Designing a nanobody against a bacterial response regulator

An arginine, long and positively charged, sits among glutamates on a helix of the target, a response regulator from Gammaproteobacteria. Beside that helix lie a short strand, loops and a second helix.

Target sequence: MAKEYILCVDDDRTILMSLRAQLKRQYGERYSYEIAESAEEAWEIIEDAFADGDKVDVVISDWLMPEVKGDQFLIDLHGKYPEIIKIMLTGQADQVAIERSERDANLAACFSKPWTVADIAEAIEHAKLEKIA

Starting nanobody sequence: QVQLQESGGGLVQSGGSLRLSCAASRNSDSINGAGWYRQAPGNQRELVASISYDGITDYVDSVKGRFTISRDIAENTVYLQMNSLNPEDTAVYYCKGTFKGPNIILFYWGKGTQVTVSS

The two are predicted to dock like this:
Amino acid sequence: MAKEYILCVDDDRTILMSLRAQLKRQYGERYSYEIAESAEEAWEIIEDAFADGDKVDVVISDWLMPEVKGDQFLIDLHGKYPEIIKIMLTGQADQVAIERSERDANLAACFSKPWTVADIAEAIEHAKLEKIA
Amino acid sequence: QVQLQESGGGLVQSGGSLRLSCAASRNSDSINGAGWYRQAPGNQRELVASISYDGITDYVDSVKGRFTISRDIAENTVYLQMNSLNPEDTAVYYCKGTFKGPNIILFYWGKGTQVTVSS
């Protein structure tokens, strides 16, 4: 049976471990939960999953990462895998920059602190309903 | 739960007009910003017109002067007035709404409405 992944991308490993643990509590065995510390590592995980016949269902990415910013990563991801649900986490409140990134990456949601996994899960489920409809 | 629904699509002759509407299911969930997109078969979905939360509008060059996006805050509804339609405007038209909360910005798509312009 093909695995479905939620992938979290952030250069801060402490955030990644916390987010993964909370997502696993929220969704249990429904998904496989992967973490990536960079856009390059994220691409390796995504490409390997699809090459294995698995599916990356959701990508949750931080906005500010060294080398490749999260918005550029998610824009590129939308170009190759448009069906992946894309969510951005940010410490920024610049609405103009967020609106540009959303438009180009087709984000389901953008969260600033404080956020909860329950809110992230609600955004995921709404995005899934839009795809079925 | 917020849902967006488009209406006003249909078949129209070249040179004709249509007015598309996009409404949120709940009046308490104000549309902060919005855009209209269109998708012809085999093509990517493309932005046609947008209106920011502060009312600034923008249009793709091919519809400037013919299409007008507007928002009725009291009715929580976004409109696209389409005049001087031609067959190249044939597409499924989608509304995309921006909903801002204290720590979250949500981006919801409507289901789409078909616009067909006959020659």

All structures and binding outcomes here are computed, so experiments might tell a different story. Numbering runs sequentially along each chain, not by an antibody scheme, and residues belong to the nanobody unless assigned to the target. Each mutant is built on and compared with the best design so far, the current lead. At first this is the starting nanobody, which the prediction cannot place reliably on the target.

1. Q: What does Asn103Gln do in CDR3?
A: It comes out behind in the prediction. Glutamine keeps the amide and adds a methylene, but neither version has a trustworthy pose, so contacts cannot explain the loss.

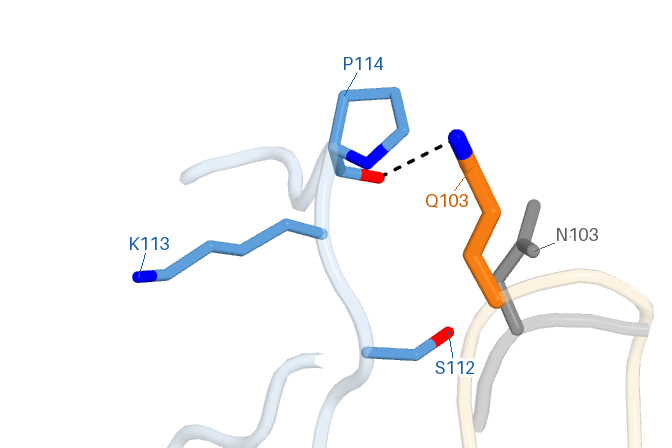
Asn103Gln near target Ser112, Lys113 and Pro114, with the old side chain gray, the new one orange and target residues blue. Each close-up shows one of several predicted models, with close polar atoms joined by dashes; the text counts only contacts that most of the models share.

2. Q: How do Lys100Arg and Tyr108Trp fare together in CDR3?
A: The prediction is about level. One replacement keeps a positive charge and the other an aromatic ring, and the nanobody's placement stays uncertain. The starting design remains the current lead.

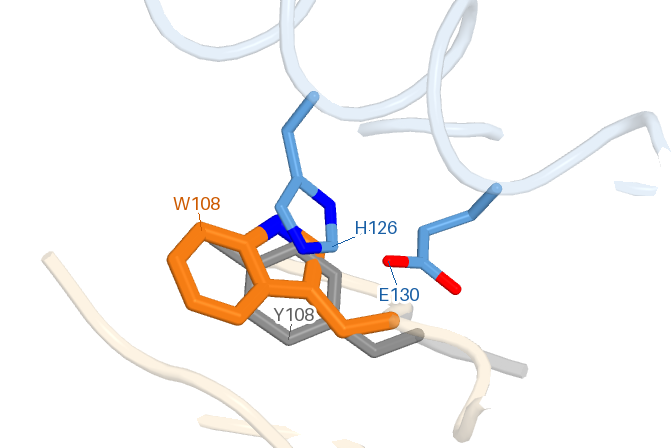
Tyr108Trp near target His126 and Glu130.

3. Q: What follows from Tyr53Ser in CDR2 with Ile104Lys in CDR3?
A: This mutant is a far better predicted binder and becomes the current lead. A defined pose emerges, with Lys104 lying against target Phe111 and forming a salt bridge with target Asp119. Lysine plausibly suits this spot because its hydrocarbon stem can cover a ring while its tip reaches an acid. Ser53 makes no consistent contact here, though shedding a bulky tyrosine could also help, so the credit cannot be divided.

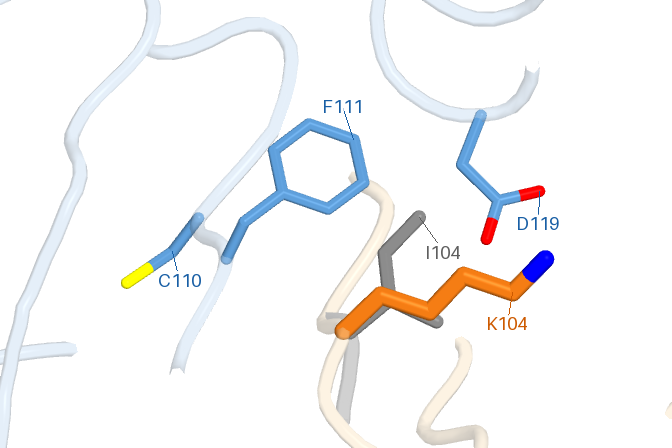
Ile104Lys with target Cys110, Phe111 and Asp119.

4. Q: What about Lys96Met and Tyr108Ser, both in CDR3?
A: The pair comes out far behind in the prediction. Lys96 has a salt bridge to target Glu102 and a hydrogen bond to target Asn106; uncharged methionine makes neither and rests on target Arg103 instead. Ser108 gives up tyrosine's packing on target His126 for a hydrogen bond to target Glu130. Ile105 also loses touch with target Ile98. Either replacement could be responsible.

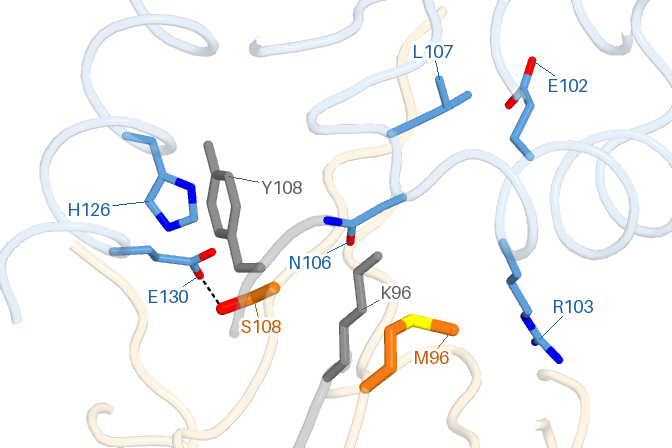
Lys96Met and Tyr108Ser with target Glu102, Arg103, Asn106, Leu107, His126 and Glu130.

5. Q: Where do Ser52Tyr in CDR2 and Leu106Ala in CDR3 leave the design?
A: Predicted binding is roughly unchanged, and neither is kept. Where serine only grazes target Glu99, tyrosine spreads over the target's Glu99, Arg100 and Arg103. Residue 106 is marginal as leucine or alanine. Elsewhere, Asp54 and Thr98 gain packing, while the Lys104 salt bridge and hydrogen bonds from Val2 and Trp109 disappear. Gains and losses may simply cancel.

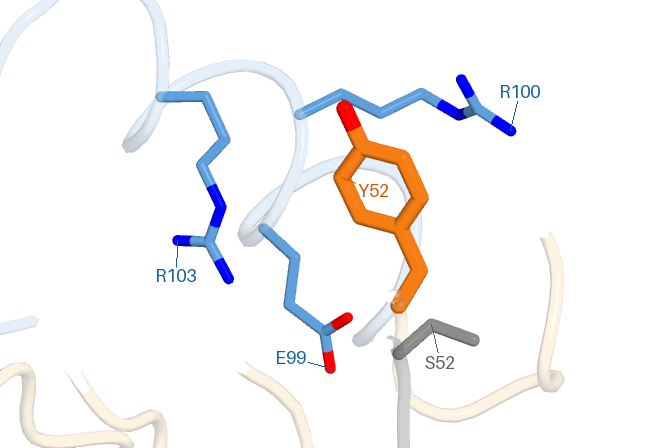
Ser52Tyr with target Glu99, Arg100 and Arg103.

6. Q: What happens with Phe107Leu and Tyr108Ser, neighbours in CDR3?
A: The result is a far poorer predicted binder, with no reliable pose. In the current lead, Phe107 packs against the target's Glu102, Leu107, Ala108 and Ala109, and its backbone hydrogen-bonds to that of target Ala108. Leucine is hydrophobic too, but may fill this space less well than a flat ring. The Tyr108 ring goes at the same time, so the blame cannot be assigned.

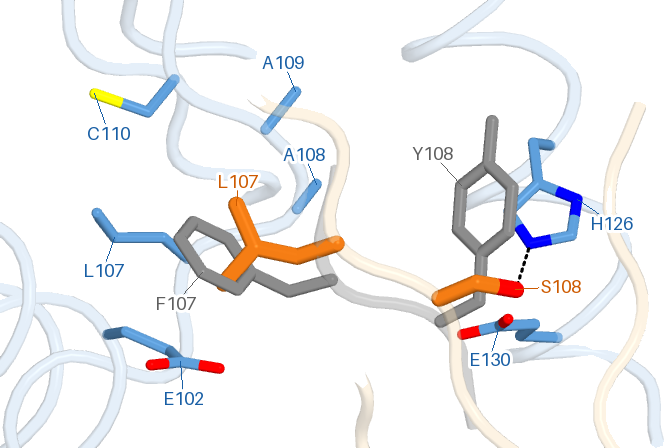
Phe107Leu and Tyr108Ser with target Glu102, Leu107, Ala108, Ala109, His126 and Glu130.

7. Q: How does the design respond to Ile56Ser in CDR2 and Lys100His in CDR3?
A: It comes out ahead in the prediction, and both replacements enter the current lead. Lys100 hydrogen-bonds to target Gln95, whereas histidine bonds to the target's Gln95 and Glu99 and also packs on that glutamine. Ser56 just brushes target Arg100, where isoleucine has no lasting contact. In addition, Ser50 now meets target Arg103, Asp54 meets target Val96, and Lys96 bonds to the backbone of target Leu107.

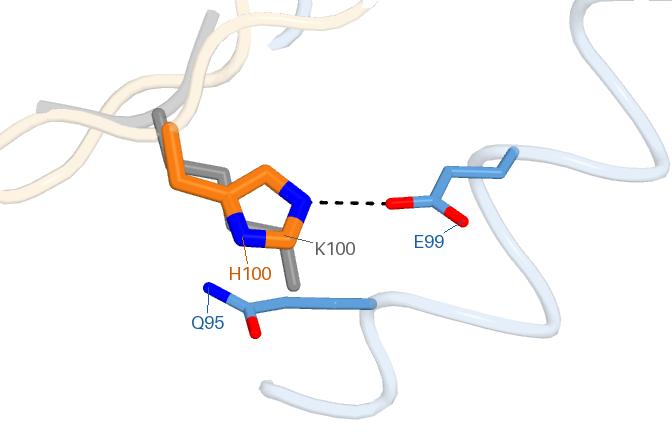
Lys100His with target Gln95 and Glu99.

8. Q: What does the reversal His100Lys do by itself?
A: It gives a poorer predicted binder, so histidine stays. Lysine holds no steady contact, and CDR2 loosens as Ser50 and Asp54 lose their packing and Ser53 loses a backbone hydrogen bond to target Glu99. This isolates a contribution from His100. Its compact ring, able to donate and accept hydrogen bonds, probably fits here better than a flexible charged chain.

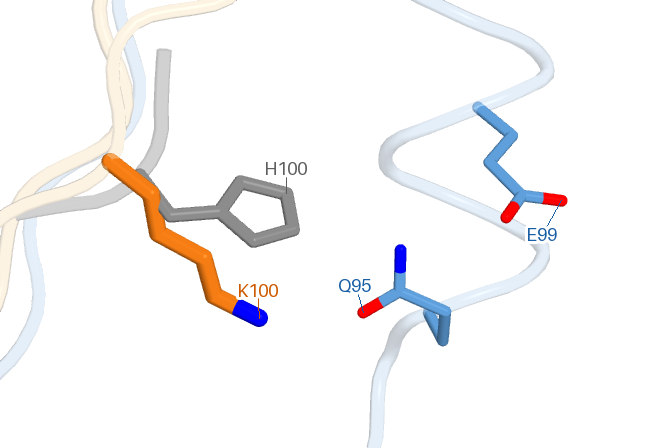
His100Lys with target Gln95 and Glu99.

9. Q: How do Asp54Glu in CDR2 and Phe107Tyr in CDR3 compare with the current lead?
A: They come out behind in the prediction. Tyrosine retains phenylalanine's contacts, but the longer Glu54 no longer rests on target Val96. Contacts from Ser50, Ser53 and Lys96 also slip. That suggests the glutamate is costly, although the added hydroxyl cannot be cleared.

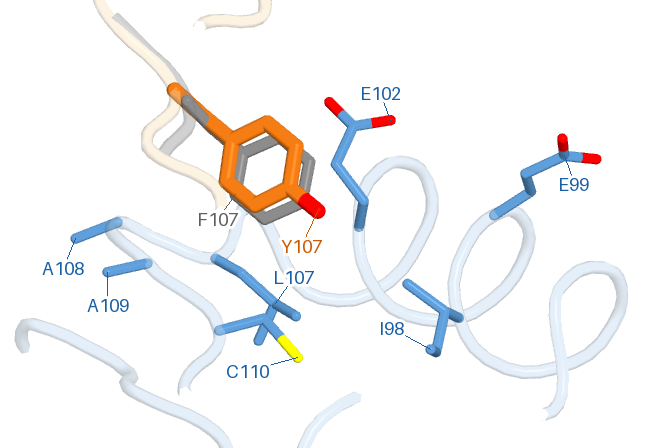
Phe107Tyr with target Ile98, Glu99, Glu102, Leu107, Ala108 and Ala109.

10. Q: What comes of Gly35Ala in CDR1 with Ile51Leu in CDR2?
A: The mutant about ties in the prediction and is not adopted. Residue 35 makes no regular target contact in either form, and leucine loses only isoleucine's faint touch on target Arg103. The His100 hydrogen bond to target Gln95 also goes, at little apparent cost.

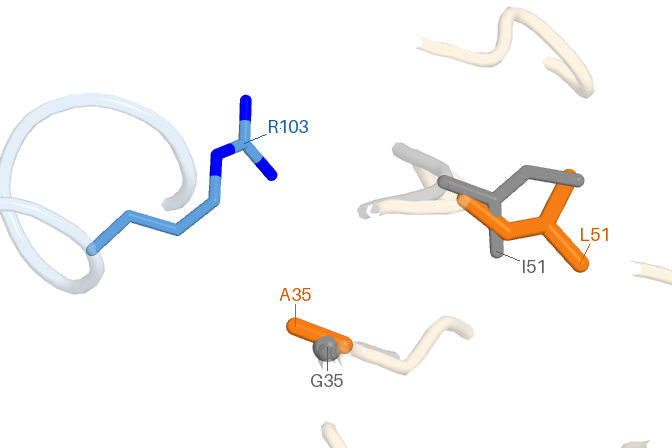
Ile51Leu and Gly35Ala with target Arg103.

11. Q: And Tyr108His alone, in CDR3?
A: Predicted binding holds about steady, and tyrosine stays. Histidine still packs on target His126 and adds hydrogen bonds to it and to target Glu130. Either ring seems adequate, perhaps because the new bonds merely replace bonds to water.

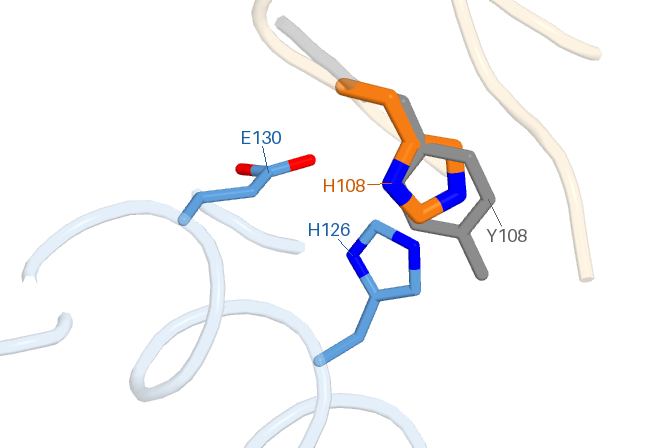
Tyr108His with target His126 and Glu130.

12. Q: What is the effect of Ile51Asp and Ser53Arg in CDR2?
A: Together they make a poorer predicted binder. Ser53 hydrogen-bonds to target Glu99 through both backbone and side chain. Arginine might seem a natural partner for that acid, yet neither it nor Asp51 settles against the target, and Ser50 and Asp54 lose their packing. Bulk at 53 or charge at the formerly hydrophobic 51 may disturb the loop.

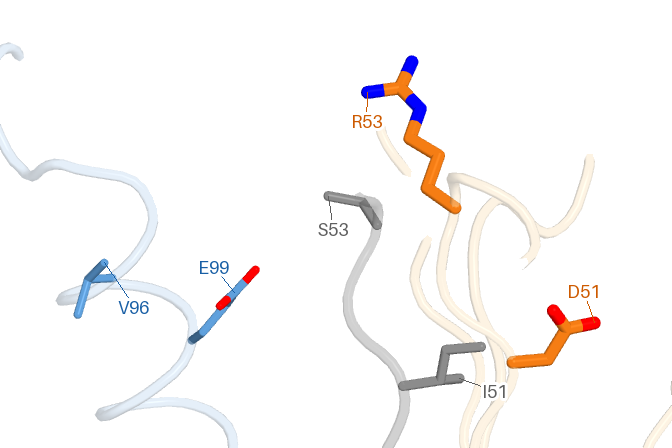
Ser53Arg and Ile51Asp with target Val96 and Glu99.

13. Q: What does Ser50Ala do in CDR2?
A: It is a better predicted binder and takes over as the current lead. Alanine packs on target Arg103 as serine does, and Asp58 gains a salt bridge to that arginine. Removing the hydroxyl may offer the arginine a more comfortable nonpolar surface, letting its tip reach Asp58.

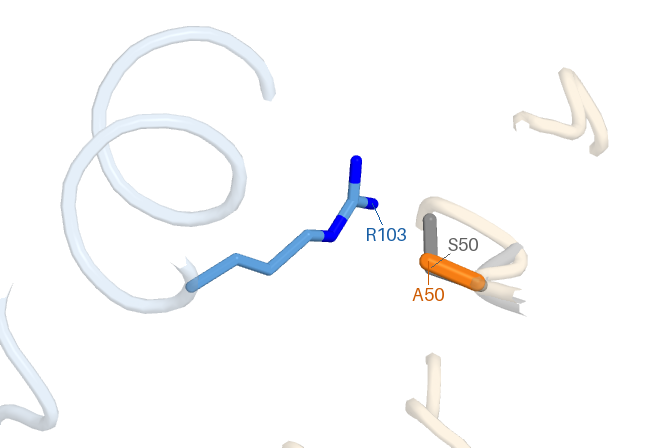
Ser50Ala with target Arg103.

14. Q: How does a mutant with Ser56Arg in CDR2 and Phe107Ala in CDR3 perform?
A: It falls far behind in the prediction, and its placement becomes uncertain. Alanine removes the ring that lies against the target's Glu102 and Leu107 through Ala109. Arg56, replacing a serine that skims target Arg100, could also bring like charges together. The lost ring is a plausible cause, but is not tested alone.

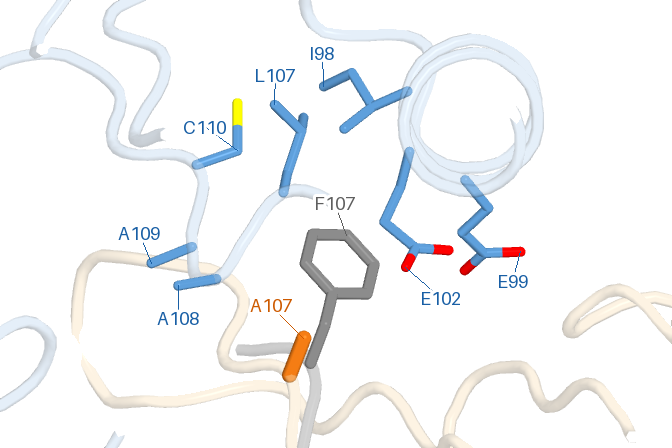
Phe107Ala, overlaid on the current lead's pose, with target Ile98, Glu99, Glu102, Leu107, Ala108 and Ala109.

15. Q: What about Ala50Asp in CDR2?
A: Aspartate comes out behind in the prediction, so alanine remains. It keeps the packing on target Arg103 and even adds a salt bridge, so the contacts alone do not explain the result. Since alanine also beats serine, stripping water from a polar group here may cost more than it returns.

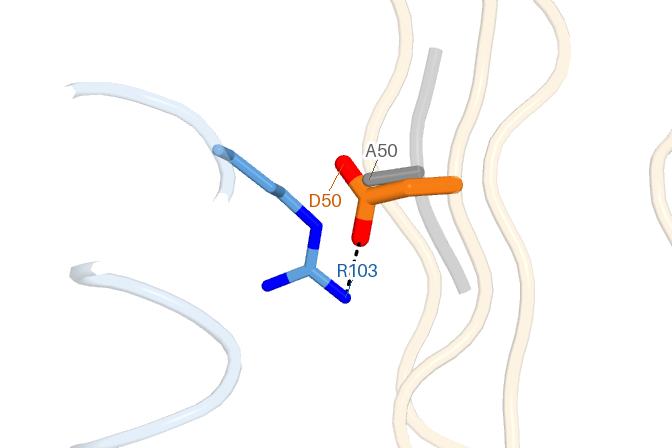
Ala50Asp with target Arg103.

16. Q: Where do Ala50Ser in CDR2 and His100Arg in CDR3 land?
A: This is a far poorer predicted binder. Ser50 loses its hold on target Arg103, as do Leu47 and Ser52. The new arginine hydrogen-bonds to target Gln95 but lacks histidine's packing there and its bond to target Glu99. Both replacements may contribute, given the earlier single comparisons at these positions.

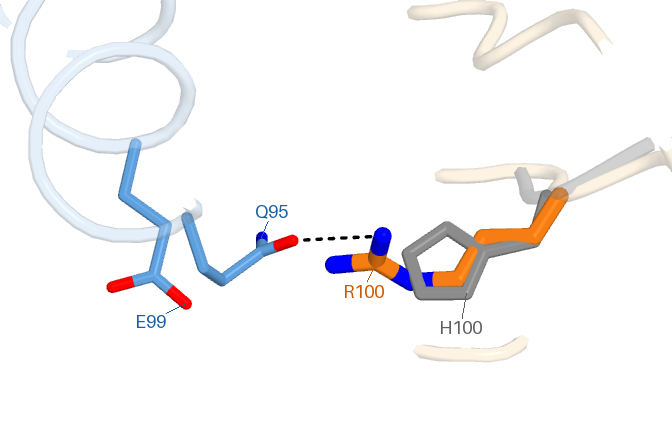
His100Arg with target Gln95 and Glu99.

17. Q: What does Asn103His do in CDR3?
A: The prediction is essentially even, and asparagine stays. Both residues make a backbone hydrogen bond with target Ser112. Histidine also bonds to the backbone of target Lys113 and packs on the target's Lys113 and Pro114, but these extra contacts bring no clear gain.

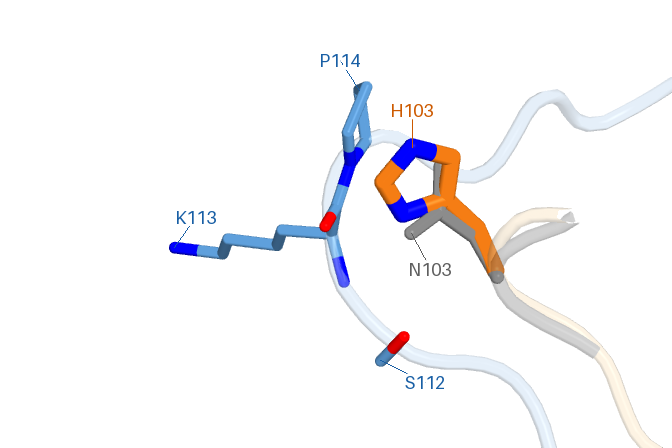
Asn103His with target Ser112, Lys113 and Pro114.

The best design overall is mutant 13, which carries Ser50Ala, Tyr53Ser, Ile56Ser, Lys100His and Ile104Lys. It is a far better predicted binder than the start, with a confidently modelled interface.

Final nanobody sequence: QVQLQESGGGLVQSGGSLRLSCAASRNSDSINGAGWYRQAPGNQRELVAAISSDGSTDYVDSVKGRFTISRDIAENTVYLQMNSLNPEDTAVYYCKGTFHGPNKILFYWGKGTQVTVSS

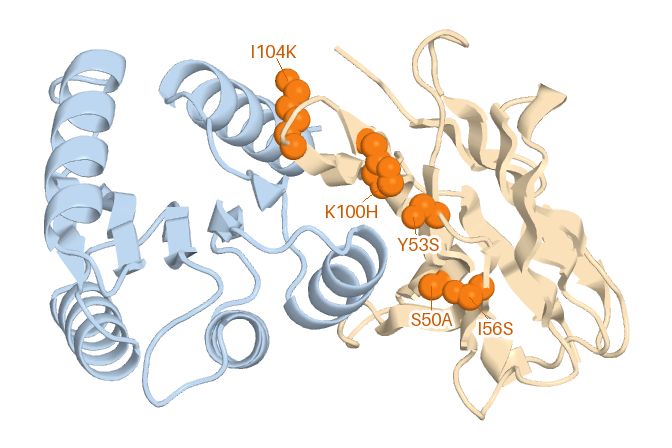
The whole final complex, with the target pale blue, the nanobody pale orange and side chains that differ from the start as orange spheres.

What does this target want? The predictions favor a CDR3 that runs along the target's strand, with the backbones of Asn103, Ile105 and Phe107 bonding to the target's Ser112, Cys110 and Ala108. They favor hydrophobic packing from Ile105, an aromatic ring at 107, and tyrosine or histidine at 108 against target His126. Lysines at 96 and 104 pair with the target's Glu102 and Asp119. The support for these side chains comes mostly from contacts and paired replacements.

Along the helix bearing target Arg103, the clearest predicted preferences are histidine at 100, facing the target's Gln95 and Glu99, and small, nonpolar alanine at 50. Around them, Leu47, Ser52 and Asp58 engage target Arg103, while the short side chains of Ser53 and Asp54 meet the target's Glu99 and Val96.

The predictions argue against polar residues at 50 and lysine at 100. Less directly, they discourage arginine at 100, bulk at 53, a longer acid at 54, and losing the charge at 96 or the rings at 107 and 108. An added salt bridge or hydrogen bond does not by itself make a better predicted binder.